A binder for this site on the head-tail adaptor has to cover strands and loops where aromatic and aliphatic side chains lie among acidic and basic ones. The chemical problem is to bury the nonpolar surface without leaving nearby charges cut off from both water and a partner. All structures and binding effects here are computed predictions rather than measurements.

Target sequence: MKKMNQTYNDGILEFREKRVKYDKYHTVIGTFSYMVFKSWYRKLGITSEEQYRSMQVDTMVVMRVAIPRMKYLEPSMKVEIDGKEYGISRIYENYSKNEIELSLYEVHI

Starting minibinder, 68 residues: QSEMEAEVMRLMRKFFEELEEVLKKGGDLKAFAEKFMKEKIKDPKLLEMFEKTLEENRKELEEEWEAQ

Computed backbone of the complex, before any changes:
């Protein structure tokens, strides 16, 4: 099978995870964010199905992206693209293309 | 894309999960990091990728060291 080395050429995204900070007395003193991994991505169009699903919840999907299939992604992670942070509305495993598709929403307005 | 990239992500998540516990107990962050890398990462290429990824979190790590 031919390799499509240019499949993910729209940029780099960062997966980030937030954790609660505690002091030595087990009191919450804040949160902090870590970059856990970077991936190349390809932009996808927002489908009619995704637009419909967005209307069913109070979470507007503003972007969909494809990345190479990978393990250990969690919906609680955040995605950063070009310095802007997004939440993950949906993780879809496209086994036939060996890809992960992410539906992204903005985390602040 | 590669199995190695996915493993780096898994190790990064594990590292920060365990770091949180060390911070709660007031433990030595440098000793923790050295022990984690020595015990959890045997493949030299995987270690190199992990260290590069960890370096991108240098600012956050320095803030934790300065706070405690």
């Amino acid at each position: 099978m031919k390799k499509m080395n240019q499949t993910y050429n729209d940029g780099i995204l960062e997966f980030r995870e937030k954790r609660v900070k505690y002091d030595k007395y087990h009191t919450v003193i804040g949160t902090f964010s870590y970059m856990v991994f970077k991936s190349w991505y390809r932009k996808l169009g927002i489908t009619s199905e995704e637009q419909y699903r967005s209307m069913q919840v109070d979470t507007m999907v503003v972007m969909r992206v494809a990345i190479p299939r990978m393990k250990y992604l969690e919906p609680s992670m955040k995605v950063e693209i070009d310095g802007k942070e997004y939440g993950i509305s949906r993780i879809y495993e496209n086994y036939s293309k060996n890809e992960i598709e992410l539906s992204l929403y903005e985390v602040h307005i | 894309q590669s199995e190695m990239e996915a493993e780096v992500m898994r190790l990064m998540r594990k590292f920060f999960e365990e770091l949180e516990e060390v911070l709660k107990k007031g433990g030595d962050l440098k000793a923790f990091a050295e022990k984690f890398m020595k015990e959890k990462i045997k493949d030299p290429k995987l270690l190199e990728m992990f260290e590069k990824t960890l370096e991108e979190n240098r600012k956050e790590l320095e803030e934790e060291w300065e706070a405690q």

The binder meets the site mainly through helices 1 and 3. Each variant is made from the baseline, the best design so far, and is carried forward only if it ranks higher. Target residues are always labelled as such; all others belong to the binder.

## Variant 1: R13->V, N57->V

R13, on helix 1, forms salt bridges with target E17 and E74 and rests against target V36 and M77. N57, on helix 3, contacts target Y34 and M35 and hydrogen bonds to the latter's backbone. Against this target, the predicted effect of two valines is strongly unfavorable.

No reliable binding arrangement emerges. A valine side chain can supply neither kind of polar interaction, so either mutation could be responsible.

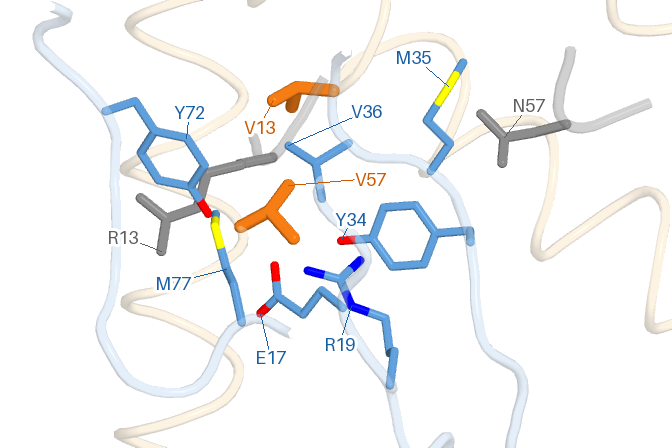
R13->V and N57->V, with old side chains in gray, new ones in orange, and target residues including E17, Y34 and M35 in blue. Only one of the repeated predictions is pictured each time, with dashes for its possible hydrogen bonds; the description keeps to bonds found in a majority of the models.

## Variant 2: E20->L

E20, on helix 1, forms a salt bridge with target R19. If E20->L is tested, it should come out far behind the baseline.

The variant cannot be placed on the target with confidence. Leucine is similar in bulk but uncharged, so the likely cost is leaving the target arginine without its partner.

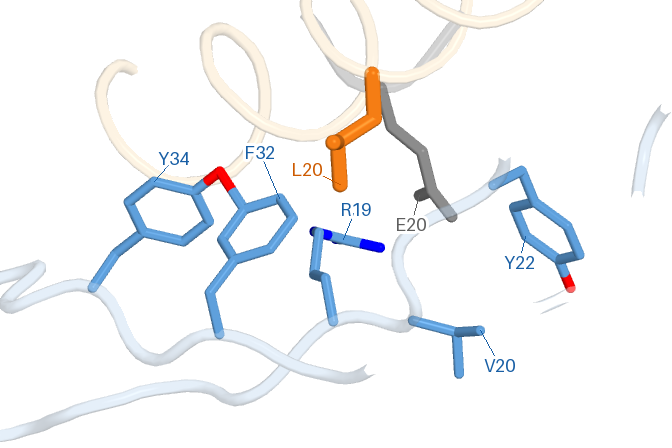
E20->L laid onto the baseline pose, near target R19, V20 and Y22.

## Variant 3: E3->Y, E60->D

E3, early in helix 1, only grazes target K71, while E60, on helix 3, pairs with target R16. With both mutations introduced, predicted affinity falls.

The new contacts are uncertain. Aspartate keeps the charge but is one methylene shorter and may reach the arginine less easily, although the tyrosine could also contribute.

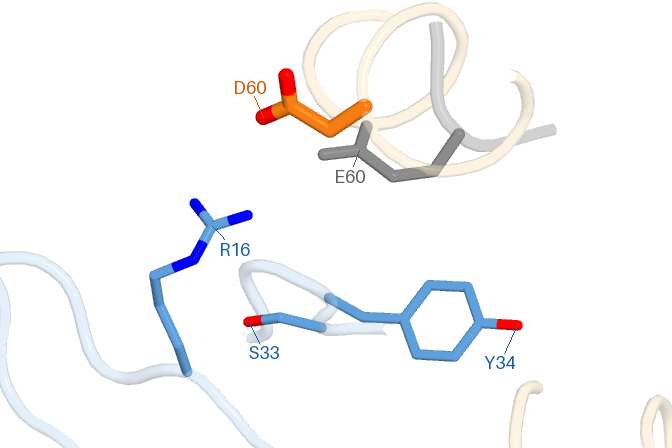
E60->D overlaid on the baseline pose, with target R16, S33 and Y34.

## Variant 4: E7->L, R13->H

E7, on helix 1, has marginal contact with target Y72, and R13 bridges target E17 and E74. This variant may well bind much less tightly than the baseline, according to the prediction.

No dependable model of the complex results. Histidine is shorter than arginine and mostly neutral, making it the likelier culprit, but its effect is not separated from the leucine's.

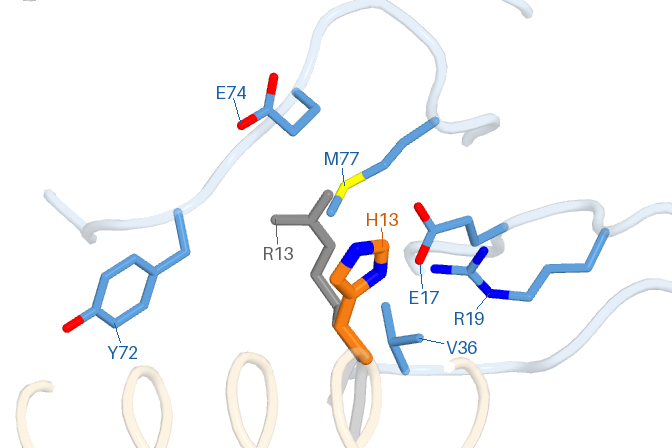
R13->H laid onto the baseline pose, among target E17, V36, E74 and M77.

## Variant 5: E7->K, E20->D

These mutations reverse a peripheral charge near target Y72 and shorten the acid paired with target R19. Modelled binding under the pair is impaired.

The binding geometry is unresolved. The setback is smaller than with E20->L, which would fit a retained charge at a less suitable distance, though the lysine complicates that comparison.

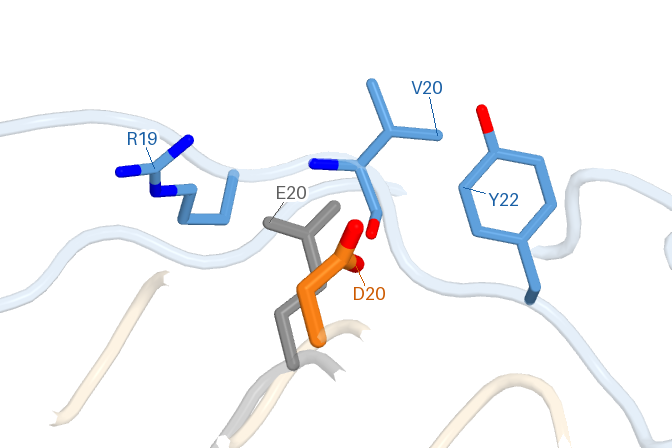
E20->D beside target R19, V20 and Y22.

## Variant 6: E64->L

E64, late in helix 3, forms a salt bridge with target K21 and lies against target F32. In summary, the direction of predicted binding for E64->L is sharply upward.

L64 gives up the salt bridge but packs against both target residues, and M12 gains contact with target Y34. An aromatic ring and the hydrocarbon stem of a lysine probably suit leucine better than a carboxylate, which is costly to remove from water. This variant becomes the baseline.

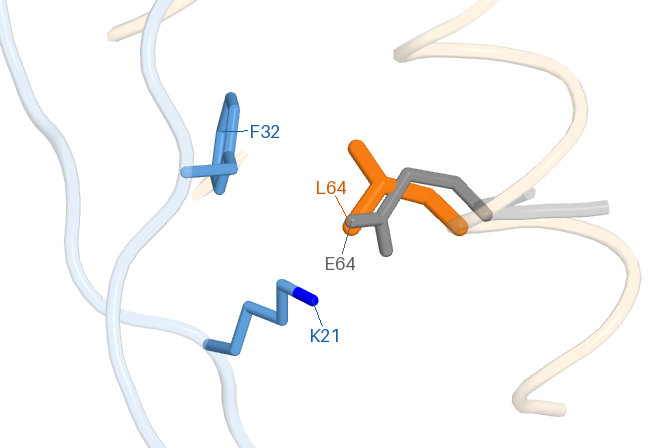
E64->L with target K21 and F32.

## Variant 7: F16->Y, L64->A

F16, on helix 1, sits against target F32 and Y34, and L64 covers target K21 and F32. For this pair against the target, the computed verdict is strongly unfavorable.

Y16 retains only target Y34, and A64 only target F32. E60 and L61 now touch target Y34, while M12 leaves it. Alanine probably covers too little surface, and the added hydroxyl may disturb aromatic packing; their shares are unknown.

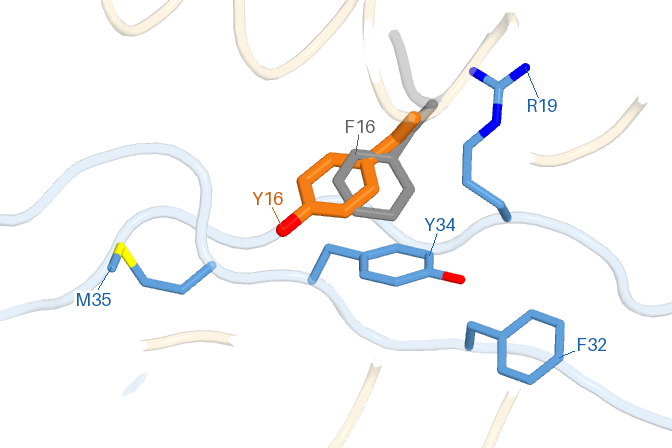
F16->Y among target R19, F32, Y34 and M35.

## Variant 8: A6->M, R13->E

A6, on helix 1, lies against target K71 and Y72, and R13 pairs with target E17 and E74. If tested, this variant should trail the baseline by a wide margin.

The prediction settles on no trustworthy pose. A glutamate facing two target acids would be expected to repel them, and methionine may also crowd the neighboring target loop.

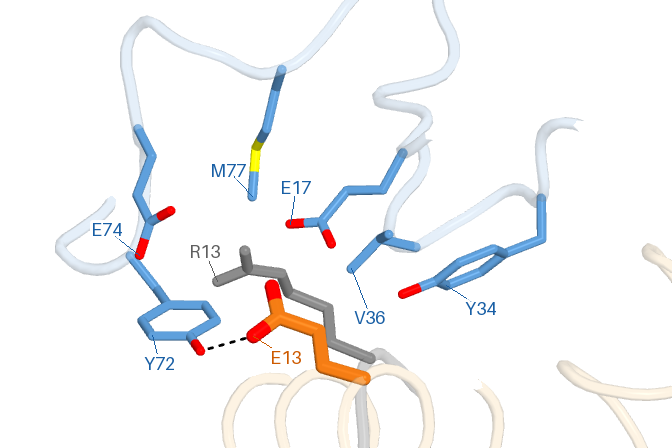
R13->E near target E17, V36, E74 and M77.

## Variant 9: K24->E

Binder K24, late in helix 1, leans on target Y22 and has a backbone hydrogen bond with target H26. With K24->E introduced, computed affinity drops steeply.

E24 hydrogen bonds to target H26 but no longer packs against target Y22. Lysine's long, positively tipped chain plausibly suits the aromatic ring, and the hydrogen bond apparently does not make up for losing that contact.

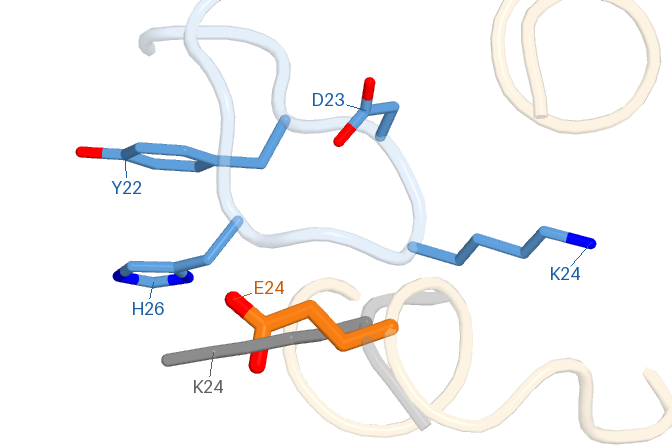
Binder K24->E near target Y22, D23 and H26, with the old binder laid onto the new pose.

## Variant 10: T53->W, L64->V

T53, on helix 3, brushes target M35 and V36, while L64 contacts target K21 and F32. As modelled, this variant may well hold the target far less tightly than the baseline.

Its contacts cannot be assigned reliably. Tryptophan may be too large for the space, and valine has less reach and lower helix propensity than leucine. Either could account for the loss.

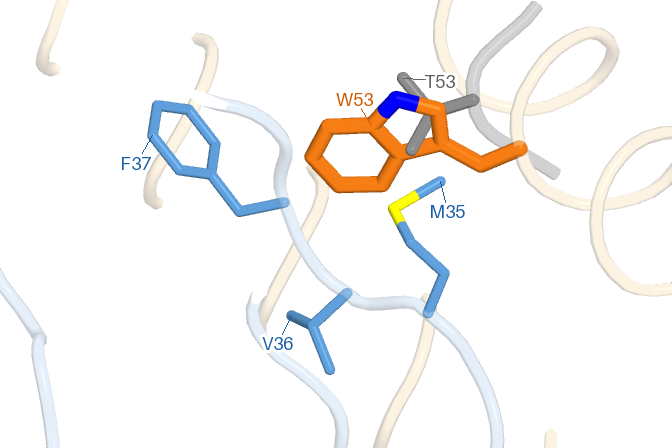
T53->W beside target M35, V36 and F37.

## Variant 11: R13->H, K24->L

R13 engages target E17, V36, E74 and M77, and binder K24 meets target Y22 and H26. Predicted binding under these mutations is severely impaired.

H13 touches and hydrogen bonds to target E17 alone, with no salt bridges. L24 packs against target Y22 and D23 but lacks the bond to target H26. Both positions shed polar interactions, and both may contribute.

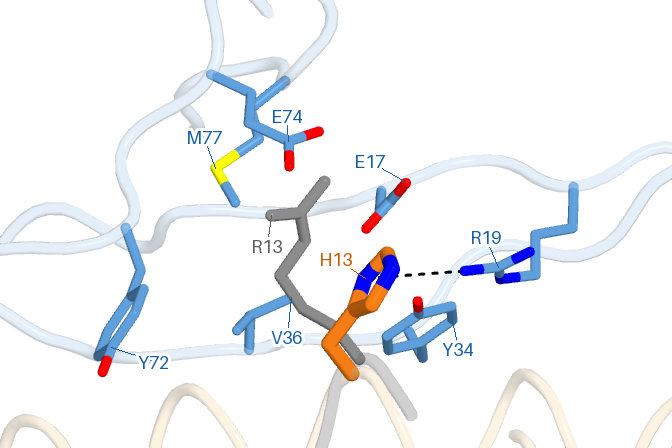
R13->H with target E17, V36, E74 and M77.

## Variant 12: E56->D

E56, on helix 3, packs against target M35 and K38 and forms a salt bridge with that lysine. In short, E56->D moves expected binding downward.

D56 keeps the salt bridge and the methionine contact but loses packing against target K38, while binder E17 gains contact with target R19. Glutamate's extra methylene seems to offer something that charge alone does not.

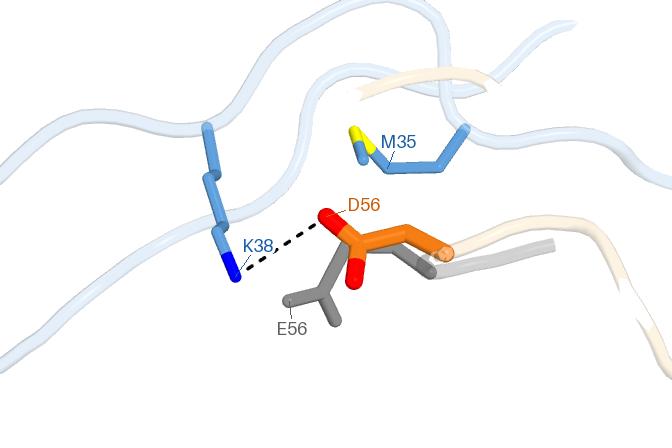
E56->D with target M35 and K38.

## Variant 13: K24->W, N57->F

Binder K24 contacts target Y22 and H26, and N57 lies against target Y34 while bonding to the backbone of target M35. The forecast for two aromatic replacements is strongly unfavorable.

No convincing bound arrangement appears. Phenylalanine cannot replace asparagine's hydrogen bond and might bury an unsatisfied backbone group. The bulky tryptophan could add a separate penalty.

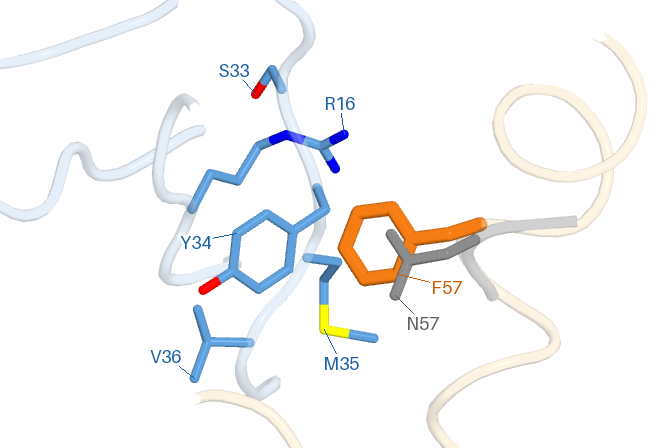
N57->F overlaid on the baseline pose, near target S33, Y34 and M35.

## Variant 14: L23->K, N57->E

L23, on helix 1, lightly touches target V20, Y22, D23 and F32, and N57 bonds to the target M35 backbone. Put to the test, this pair should finish far behind the baseline.

The binder's placement is again uncertain. Lysine brings charge toward a largely nonpolar patch, and glutamate lacks asparagine's hydrogen bond donor. Both are plausible liabilities.

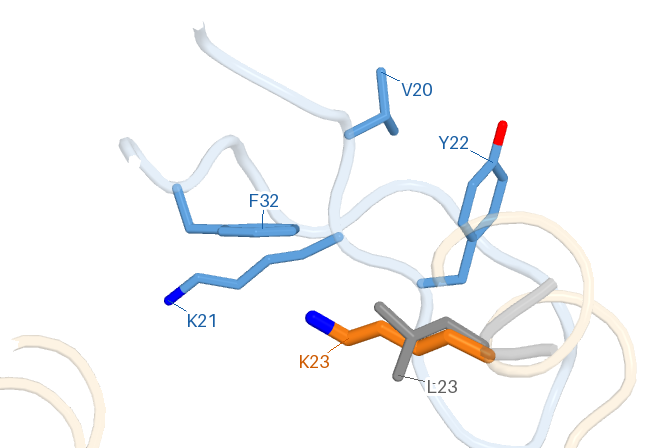
L23->K laid onto the baseline pose, beside target V20, Y22 and F32.

## Variant 15: A6->V, E17->A

A6 contacts target K71 and Y72, while binder E17, also on helix 1, only skims target R19. With the two mutations introduced, predicted affinity rises.

V6 packs against target Y72 alone, and A17 remains marginal. Q1 gains contact with target M70 and a hydrogen bond to the target K71 backbone. Valine may fit the tyrosine more snugly, and alanine may steady the helix, but neither is isolated. Both enter the baseline.

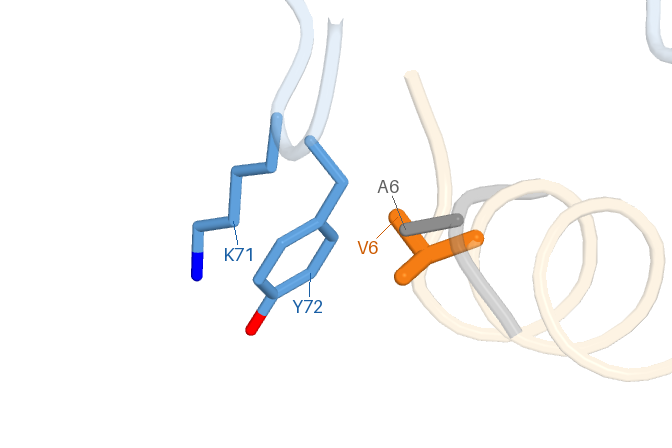
A6->V with target K71 and Y72.

## Variant 16: E5->D, R10->M

On helix 1, E5 has no persistent target contact in this baseline, and R10 both packs against and hydrogen bonds to target Y72. The prediction is that this variant may well bind more tightly than the baseline.

D5 contacts target F37, and M10 keeps the tyrosine packing without the hydrogen bond. V6 gains target M70, M12 shifts from target Y34 to target V36, and E20 trades packing on target V20 for a bond to its backbone. Q1 loses its hydrogen bond. The helix may settle better overall, and both mutations are carried forward.

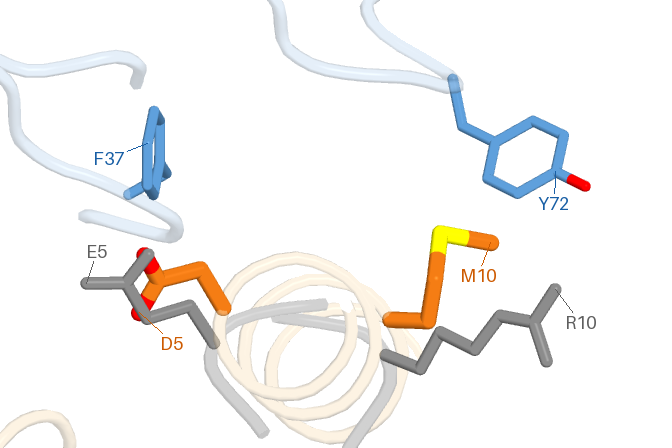
E5->D and R10->M with target F37 and Y72.

## Variant 17: R13->M

R13 still packs against target E17, V36 and M77 and forms salt bridges with target E17 and E74. Computed binding under R13->M is greatly impaired.

M13 preserves the packing but loses the salt bridges. Contacts also lapse between V6 and target M70, M9 and target L73, and M12 and target V36. This single mutation suggests that position 13 needs positive charge as well as bulk.

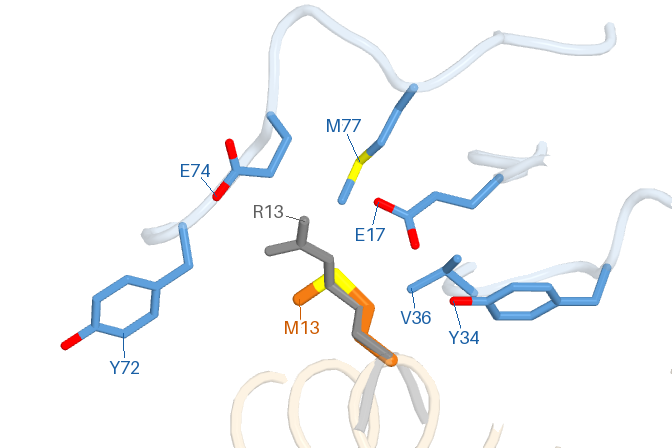
R13->M among target E17, V36, E74 and M77.

## Variant 18: R13->K

This mutation keeps a positive charge where R13 meets target E17, V36, E74 and M77. Summing up R13->K, the direction of predicted binding is downward.

K13 retains both salt bridges but loses target M77. E20 loses its bond to the target V20 backbone, and L23 its contact with target F32. The penalty is smaller than methionine's, suggesting that charge does much of the work and arginine's longer, flat-ended side chain adds fit.

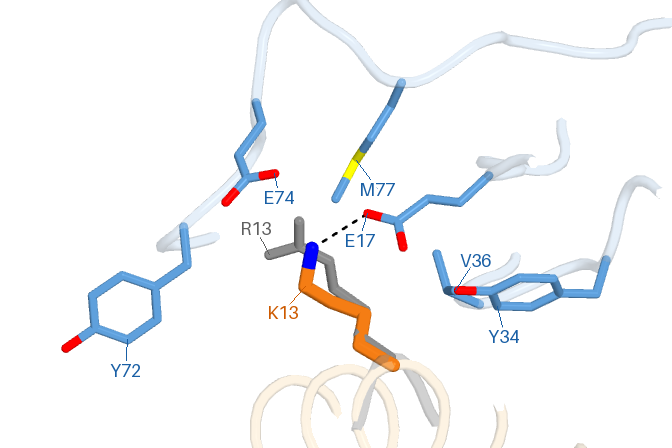
R13->K among target E17, V36, E74 and M77.

## Variant 19: Q1->D, K25->S

Q1, in the N-terminal loop, now has no lasting target contact, and K25, on helix 1, scarcely reaches target H26. For this pair against the target, essentially no effect is predicted.

D1 remains unengaged and S25 stays marginal, as might be expected at the rim of an interface. The baseline is unchanged.

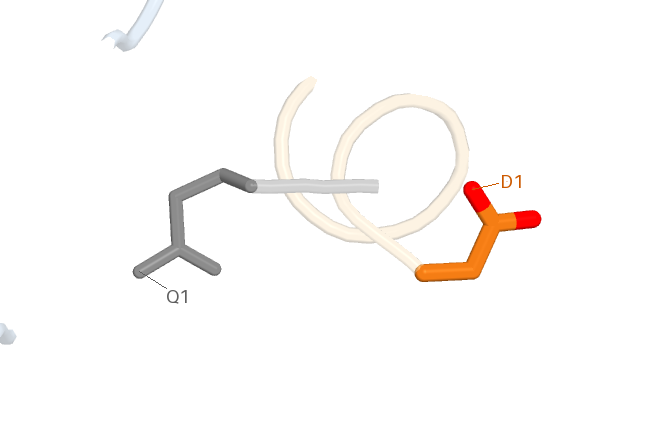
Q1->D, with the old binder laid onto the new pose and no target residue near enough to draw.

## The resulting design

Variant 16 is the best overall and ranks far above the start in predicted binding. It carries E5->D, A6->V, R10->M, E17->A and E64->L.

Final sequence: QSEMDVEVMMLMRKFFAELEEVLKKGGDLKAFAEKFMKEKIKDPKLLEMFEKTLEENRKELEELWEAQ

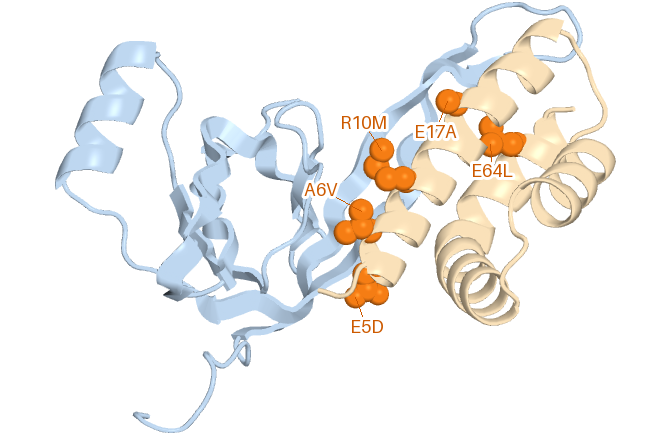
The whole final complex, with the target pale blue, the binder pale orange, and side chains that differ from the start as orange spheres.

## What this target asks of a binder

The predictions favor nonpolar packing interspersed with well-placed charges. On helix 1, V6, M9, M10 and M12 cover the patch formed by target V36, F37, M70, Y72 and L73, with D5 alongside, while F16 meets target F32 and Y34. M9 and M12 are never varied, and the gains involving positions 5, 6, 10 and 17 come only in pairs. On helix 3, leucine at 64, against target K21 and F32, is strongly preferred to glutamate despite the lost salt bridge.

Single mutations support arginine at 13 for target E17 and E74, glutamate at 20 for target R19, lysine at 24 for target Y22, and glutamate at 56 for target K38. Asparagine at 57, bonded to the target M35 backbone, also appears favored, though it is only ever changed alongside another residue.

The predictions disfavor neutralizing positions 13 or 20, reversing the charge at 24, and shortening the acid at 56. With less certainty, paired mutations also argue against shorter acids at 20 and 60, smaller residues at 64, tyrosine at 16, lysine at 23, and large aromatics at 53 or 57.